A tyrosine in a loop near the N-terminus marks one end of this site on a head decoration protein from Bacillota. The rest is largely strands and loops, offering acidic side chains, hydrophobic patches and exposed backbone.

Target: MPAYESVPYDNLIAGMVQPIVTQSIIIEPATGAVFTRGTVMARTGFATDGTWICTIVDSAAAGAAQKVPVAVLADEIVDASTVQQRATVYTQGEFNREALIFGGTDTIANHEAALNNAKIYTKRVVN

Starting binder: SEEEDLRPQVYKMHATMKAMRKKAESAEGPDAEEERREIYEQMQKNQQAIKPVLRRLWAVARERREREAEEEQ

A model of the two together, with the target as the first chain:
Amino acid sequence: MPAYESVPYDNLIAGMVQPIVTQSIIIEPATGAVFTRGTVMARTGFATDGTWICTIVDSAAAGAAQKVPVAVLADEIVDASTVQQRATVYTQGEFNREALIFGGTDTIANHEAALNNAKIYTKRVVN
Amino acid sequence: SEEEDLRPQVYKMHATMKAMRKKAESAEGPDAEEERREIYEQMQKNQQAIKPVLRRLWAVARERREREAEEEQ
Repeated sequence: MPAYESVPYDNLIAGMVQPIVTQSIIIEPATGAVFTRGTVMARTGFATDGTWICTIVDSAAAGAAQKVPVAVLADEIVDASTVQQRATVYTQGEFNREALIFGGTDTIANHEAALNNAKIYTKRVVN
Repeated sequence: SEEEDLRPQVYKMHATMKAMRKKAESAEGPDAEEERREIYEQMQKNQQAIKPVLRRLWAVARERREREAEEEQ
């Protein structure tokens, strides 16, 4: 009987060897700002209290900060299309590379090195 | 608009994913492990399907914002 691998229900978290670190962020309102669990986020600013202001990473973005991945969205869905939202992200951990979602036409190849440098490790989940 | 069509699709796919997760978490009895395995496989397929819908939504929204910003010049 083949061994069944234990995977997260949403298949995002790929391991527990590295610490999983979370924090709150703010997502500012913008048309189409709907994000789901596993979306790779960039930090574009800070709120007055120091909370990160984030949006989806995109290597083709006009601003340099939006090209740099800093976190992975933990919440199942966040809809900031009309109002500011608070959300939970992972800033460190081991994640299923096929579950990550990038902006624009980006792929894991665009961001893998920067994610690793930020202690966001990406793994293939094999059976 | 295309954005108005795509946003409900994201919510529907998310709702489907949430229902699958709840079903997997609540599975019990002698067939529970096989039931969970089947649900997780379907969840993986749905996660791959939601990516292009999200990316299209983001692209359409970006194009709209860029047009509106230029018109305000």

All structures and binding outcomes here were computed, and none was measured experimentally. The binder met the target with two helices, the first reaching target Y9, E76 and D79, the second running from that tyrosine past target E98–D106 to T31. Each variant was made from the incumbent, the best design up to that point.

## H14F

H14F: a much worse binder, by prediction. Phenylalanine lay against target E76 and I77, as histidine had, but binder Q48 and K51 lost hydrogen bonds to the target backbone. A larger, wholly nonpolar ring may have sat poorly beside the glutamate.

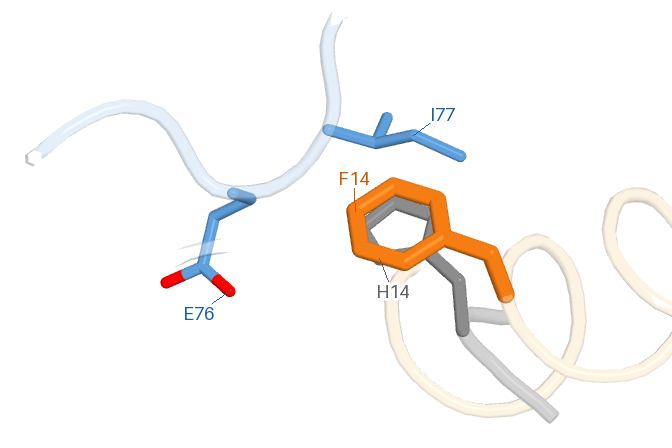
H14F beside target E76 and I77, with the old side chain gray, the new one orange and target residues blue. Only one of the repeated predictions is pictured each time, with dashes for its possible hydrogen bonds; only those that persist from model to model count as bonds in the text.

## L57F

Carrying L57F, the binder was predicted to be weaker than the incumbent. The ring kept leucine's partners, target G32 and V34, while binder R7 lost contact with V34 and W58 with target G103. The extra bulk perhaps displaced its neighbours.

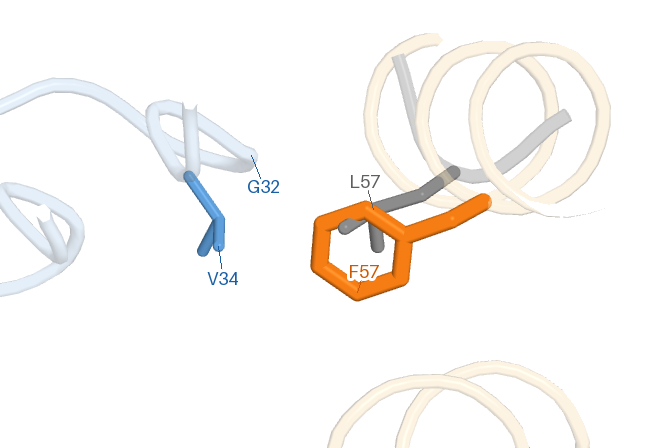
L57F with target G32 and V34.

## K51M

Computed for K51M: much weaker binding. Lysine had touched target I101 and hydrogen-bonded to the backbone of E98 and L100. Methionine preserved only the hydrophobic contact, which suggests that the amino group was what counted.

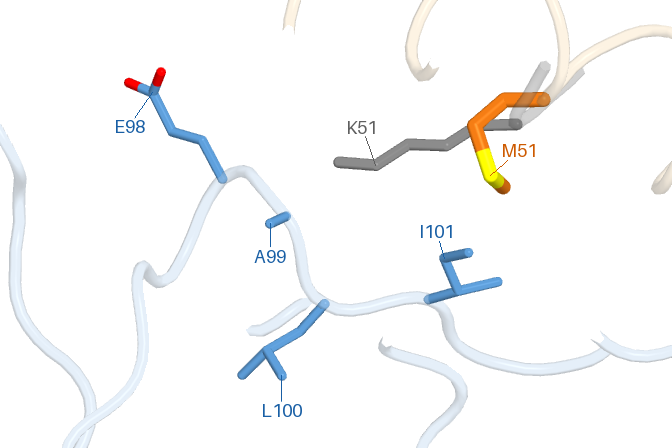
K51M with target E98 through I101.

## A61I

When A61I was introduced, predicted binding fell sharply. Alanine had rested against target T31, whereas the variant could not be placed reliably, leaving no contacts to interpret. A β-branched residue may have suited this helical position badly.

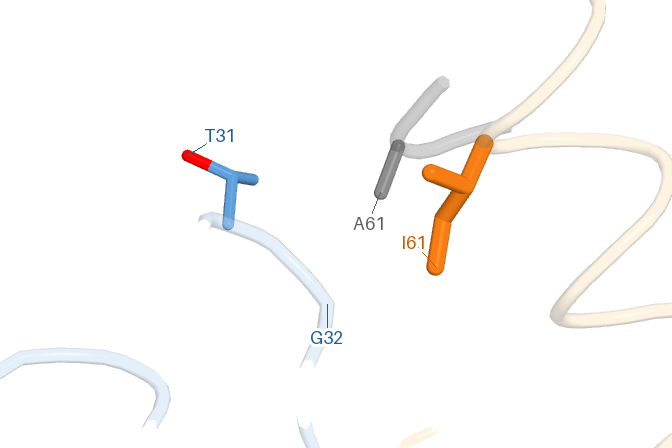
A61I with target T31 and G32.

## R65K

R65K: probably a neutral change, as modelled. Arginine's hydrogen bond to the backbone of target T31 disappeared, and lysine found no lasting partner. This peripheral bond apparently contributed little.

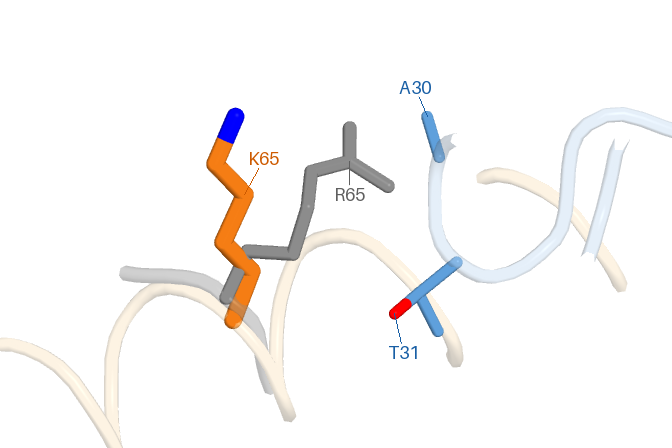
R65K with target A30 and T31.

## M43Q

Carrying M43Q, the binder was expected to be stronger than the incumbent. Methionine had only grazed target Y9 and D10. Glutamine settled against target N11, and binder Y40 gained contact with D10 and N11. An amide plausibly suited this polar loop better. The variant became the incumbent.

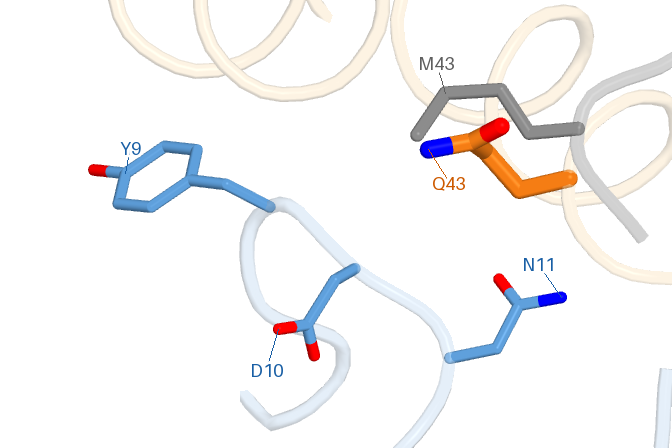
M43Q with target Y9, D10 and N11.

## Y11M

Computed for Y11M: weaker binding. Tyrosine had covered target I77 and D79 and hydrogen-bonded to the aspartate. Methionine touched both and reached target V34 as well, but evidently could not make up for the missing hydroxyl or ring.

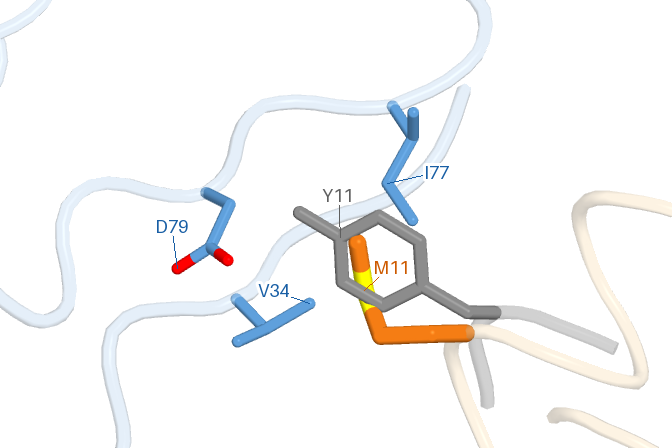
Y11M with target V34, I77 and D79.

## R55E

When R55E was introduced, modelled binding weakened greatly. Arginine had hydrogen-bonded to the backbone of target F102, G104 and D106, while glutamate merely brushed G104. A carboxylate cannot donate to backbone carbonyls, and D106 may also have repelled it.

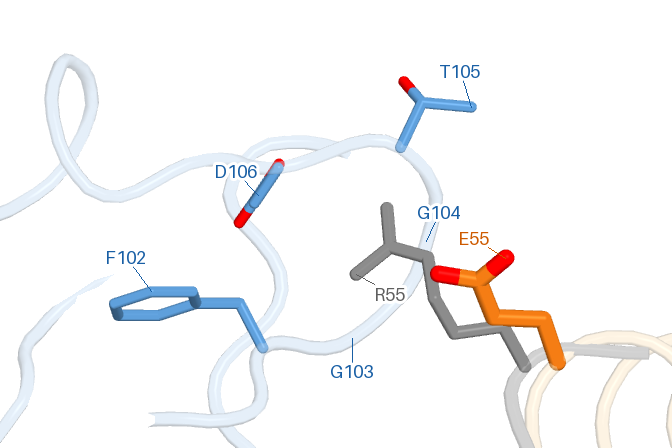
R55E with target F102 through D106.

## R7H+Q43A

R7H+Q43A: a worse binder, according to prediction. Arginine had touched target V34, formed a salt bridge with D79 and hydrogen-bonded to S81, whereas histidine made only a hydrogen bond to D79. Alanine gave up glutamine's contact with target N11 and scarcely reached Y9. Either loss could have been responsible.

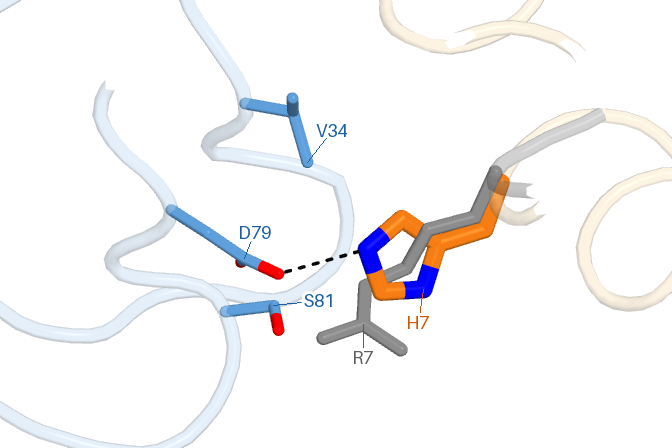
R7H with target V34, D79 and S81.

## Y40F

Carrying Y40F, the binder was predicted to be stronger than the incumbent. The ring kept target N11 and V125 and exchanged D10 for N127, which also gained hydrogen bonds from binder E41 and the backbone of binder R37. Removing the hydroxyl may have let the helix settle against the target's C-terminus. This variant took over as incumbent.

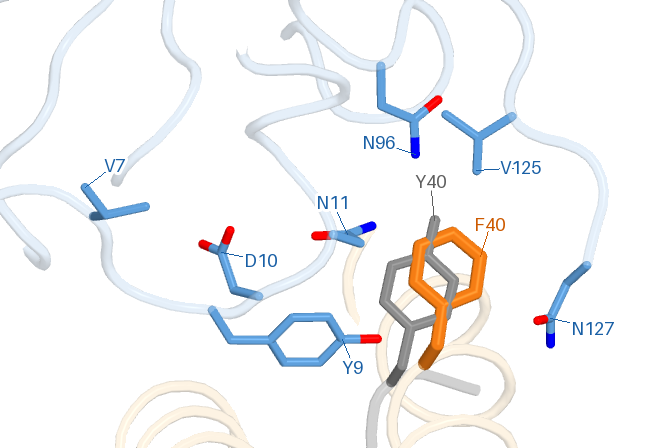
Y40F with target D10, N11, V125 and N127.

## R55K

Computed for R55K: essentially unaltered binding. Arginine in this incumbent hydrogen-bonded to the backbone of target F102 and D106, and lysine did likewise, adding G104. Taken with R55E, this suggested that the loop favored a positively charged donor of either shape.

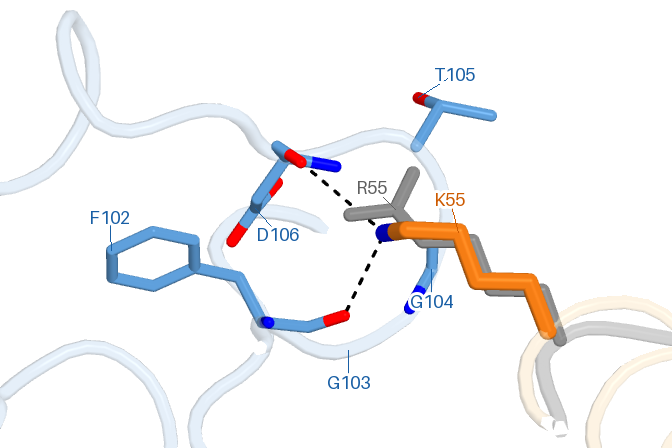
R55K with target F102 through D106.

## I50L

When I50L was introduced, predicted binding hardly moved. Leucine made fuller contact with target T36 than isoleucine had, while binder Q44 slipped away from target N11. Either aliphatic isomer seemed adequate.

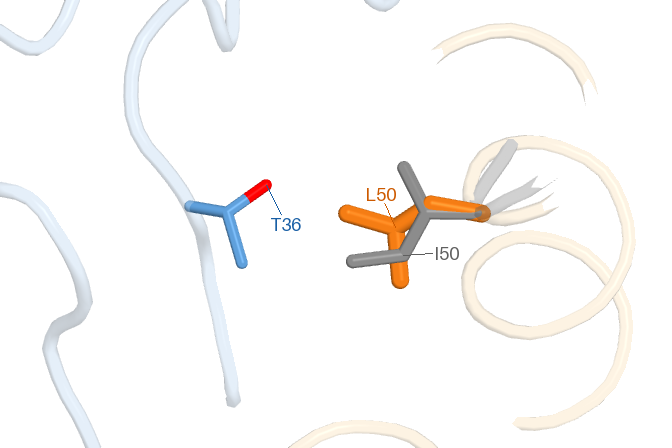
I50L with target T36.

## E25H

E25H: probably neutral, by computation. Histidine leaned on target Y9 just as glutamate had, and binder Q44 lost its contacts with target N11. The tyrosine appeared indifferent to this neighbour's charge.

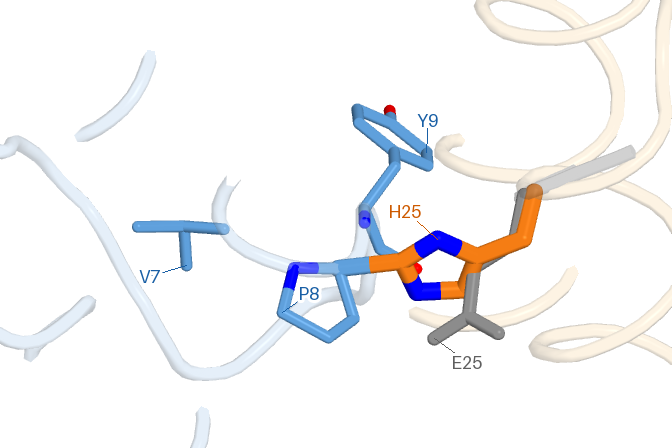
E25H with target V7, P8 and Y9.

## H14S+E25H

Carrying H14S+E25H, the binder was modelled as stronger than the incumbent. Histidine 14 had simply lain against target E76 and I77, but serine hydrogen-bonded to the E76 backbone and still touched I77. Binder H25 retained target Y9, Q47 gained a bond to the backbone of target R37, and I50 closed on target T36.

Because E25H alone had been neutral in the same background, H14S was the likelier cause. A small polar residue may have allowed a closer approach, consistent with the cost of H14F. Both mutations were carried forward.

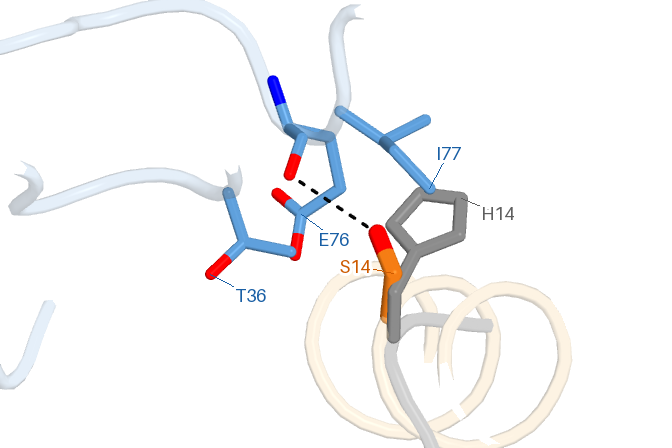
H14S with target T36, E76 and I77.

## W58R

Computed for W58R: little change in binding. Tryptophan had touched target F35, I56 and I101 and hydrogen-bonded to the V34 backbone. Arginine kept I56 and bonded to the backbone of target F102, while binder R55 lost its bonds to F102 and D106. The contacts did not explain why so much rearrangement cost so little.

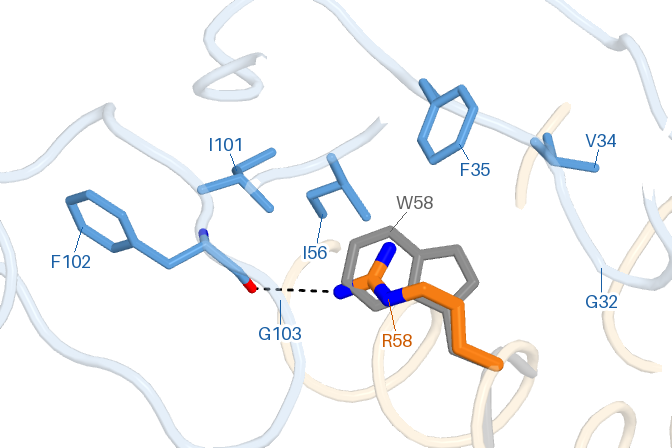
W58R with target V34, F35, I56, I101 and F102.

## S14W+L54Y

When S14W+L54Y was introduced, predicted binding was severely weakened. Serine had engaged target E76 and I77, and leucine had fitted against target T36 and I101. No trustworthy complex emerged with the two aromatics. Crowding was plausible, and H14F had hinted at it for position 14, but neither mutation could be blamed separately.

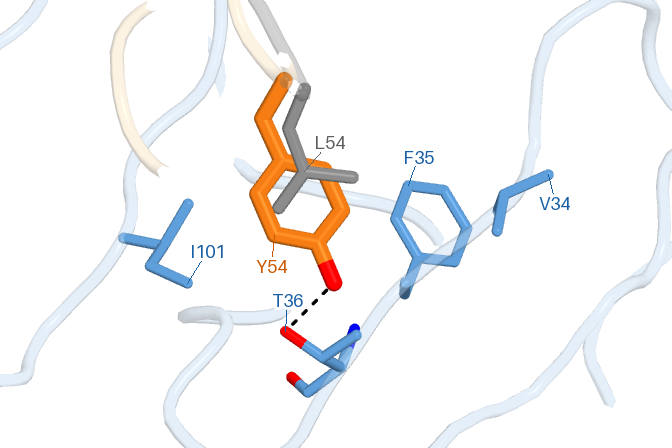
L54Y with target V34, F35, T36 and I101.

## A61L

A61L: a neutral change, as predicted by the modelling. Leucine kept alanine's contact with target T31 and added G32, though binder R55 and R65 lost backbone bonds to target D106 and T31, respectively. Size alone therefore seemed not to explain A61I. Branching next to the backbone was a better candidate, although that variant came from an earlier incumbent.

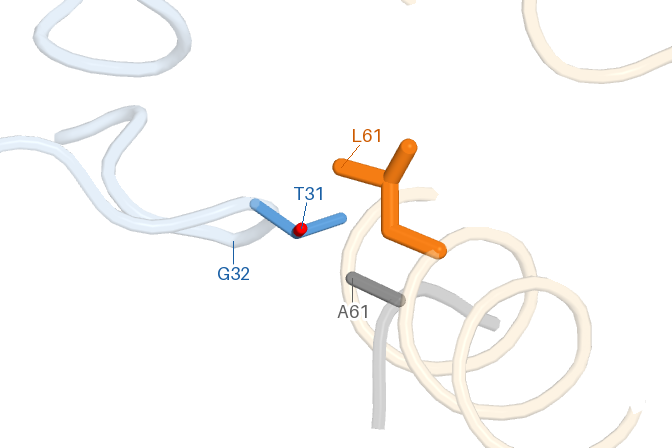
A61L with target T31 and G32.

## What the target favored

The best design carried H14S+E25H+Y40F+M43Q. It was predicted to bind far better than the starting design, with a confidently modelled interface.

Final binder: SEEEDLRPQVYKMSATMKAMRKKAHSAEGPDAEEERREIFEQQQKNQQAIKPVLRRLWAVARERREREAEEEQ

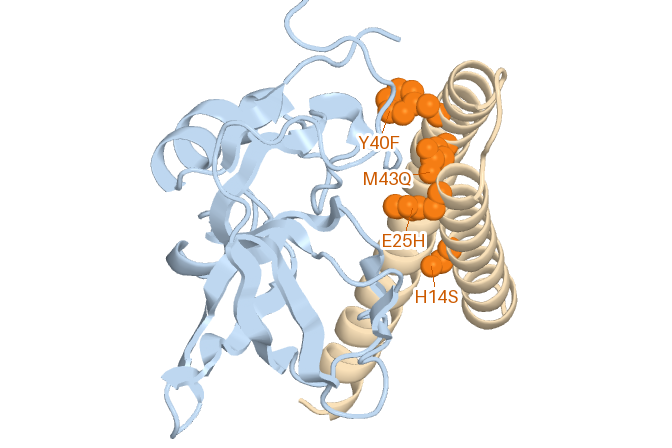
The final complex, with the target pale blue, the binder pale orange and side chains differing from the start as orange spheres.

Along the binder's second helix, the predictions favored positively charged donors facing the backbone of target E98–D106: lysine at 51, and arginine or lysine at 55. They preferred phenylalanine at 40, against target N11, V125 and N127, and glutamine at 43, beside N11. On the first helix they favored a small polar residue at 14, near target E76, and tyrosine at 11, over target I77 and D79. Binder R7 paired with that aspartate, though its contribution was never isolated.

Binder positions 25, 50, 58 and 65 tolerated the substitutions tried, and 61 accepted leucine. The predictions argued against methionine at 11 or 51, an acid at 55, isoleucine at 61 and phenylalanine at 14 or 57, while tryptophan at 14 and tyrosine at 54 were disfavored as a pair.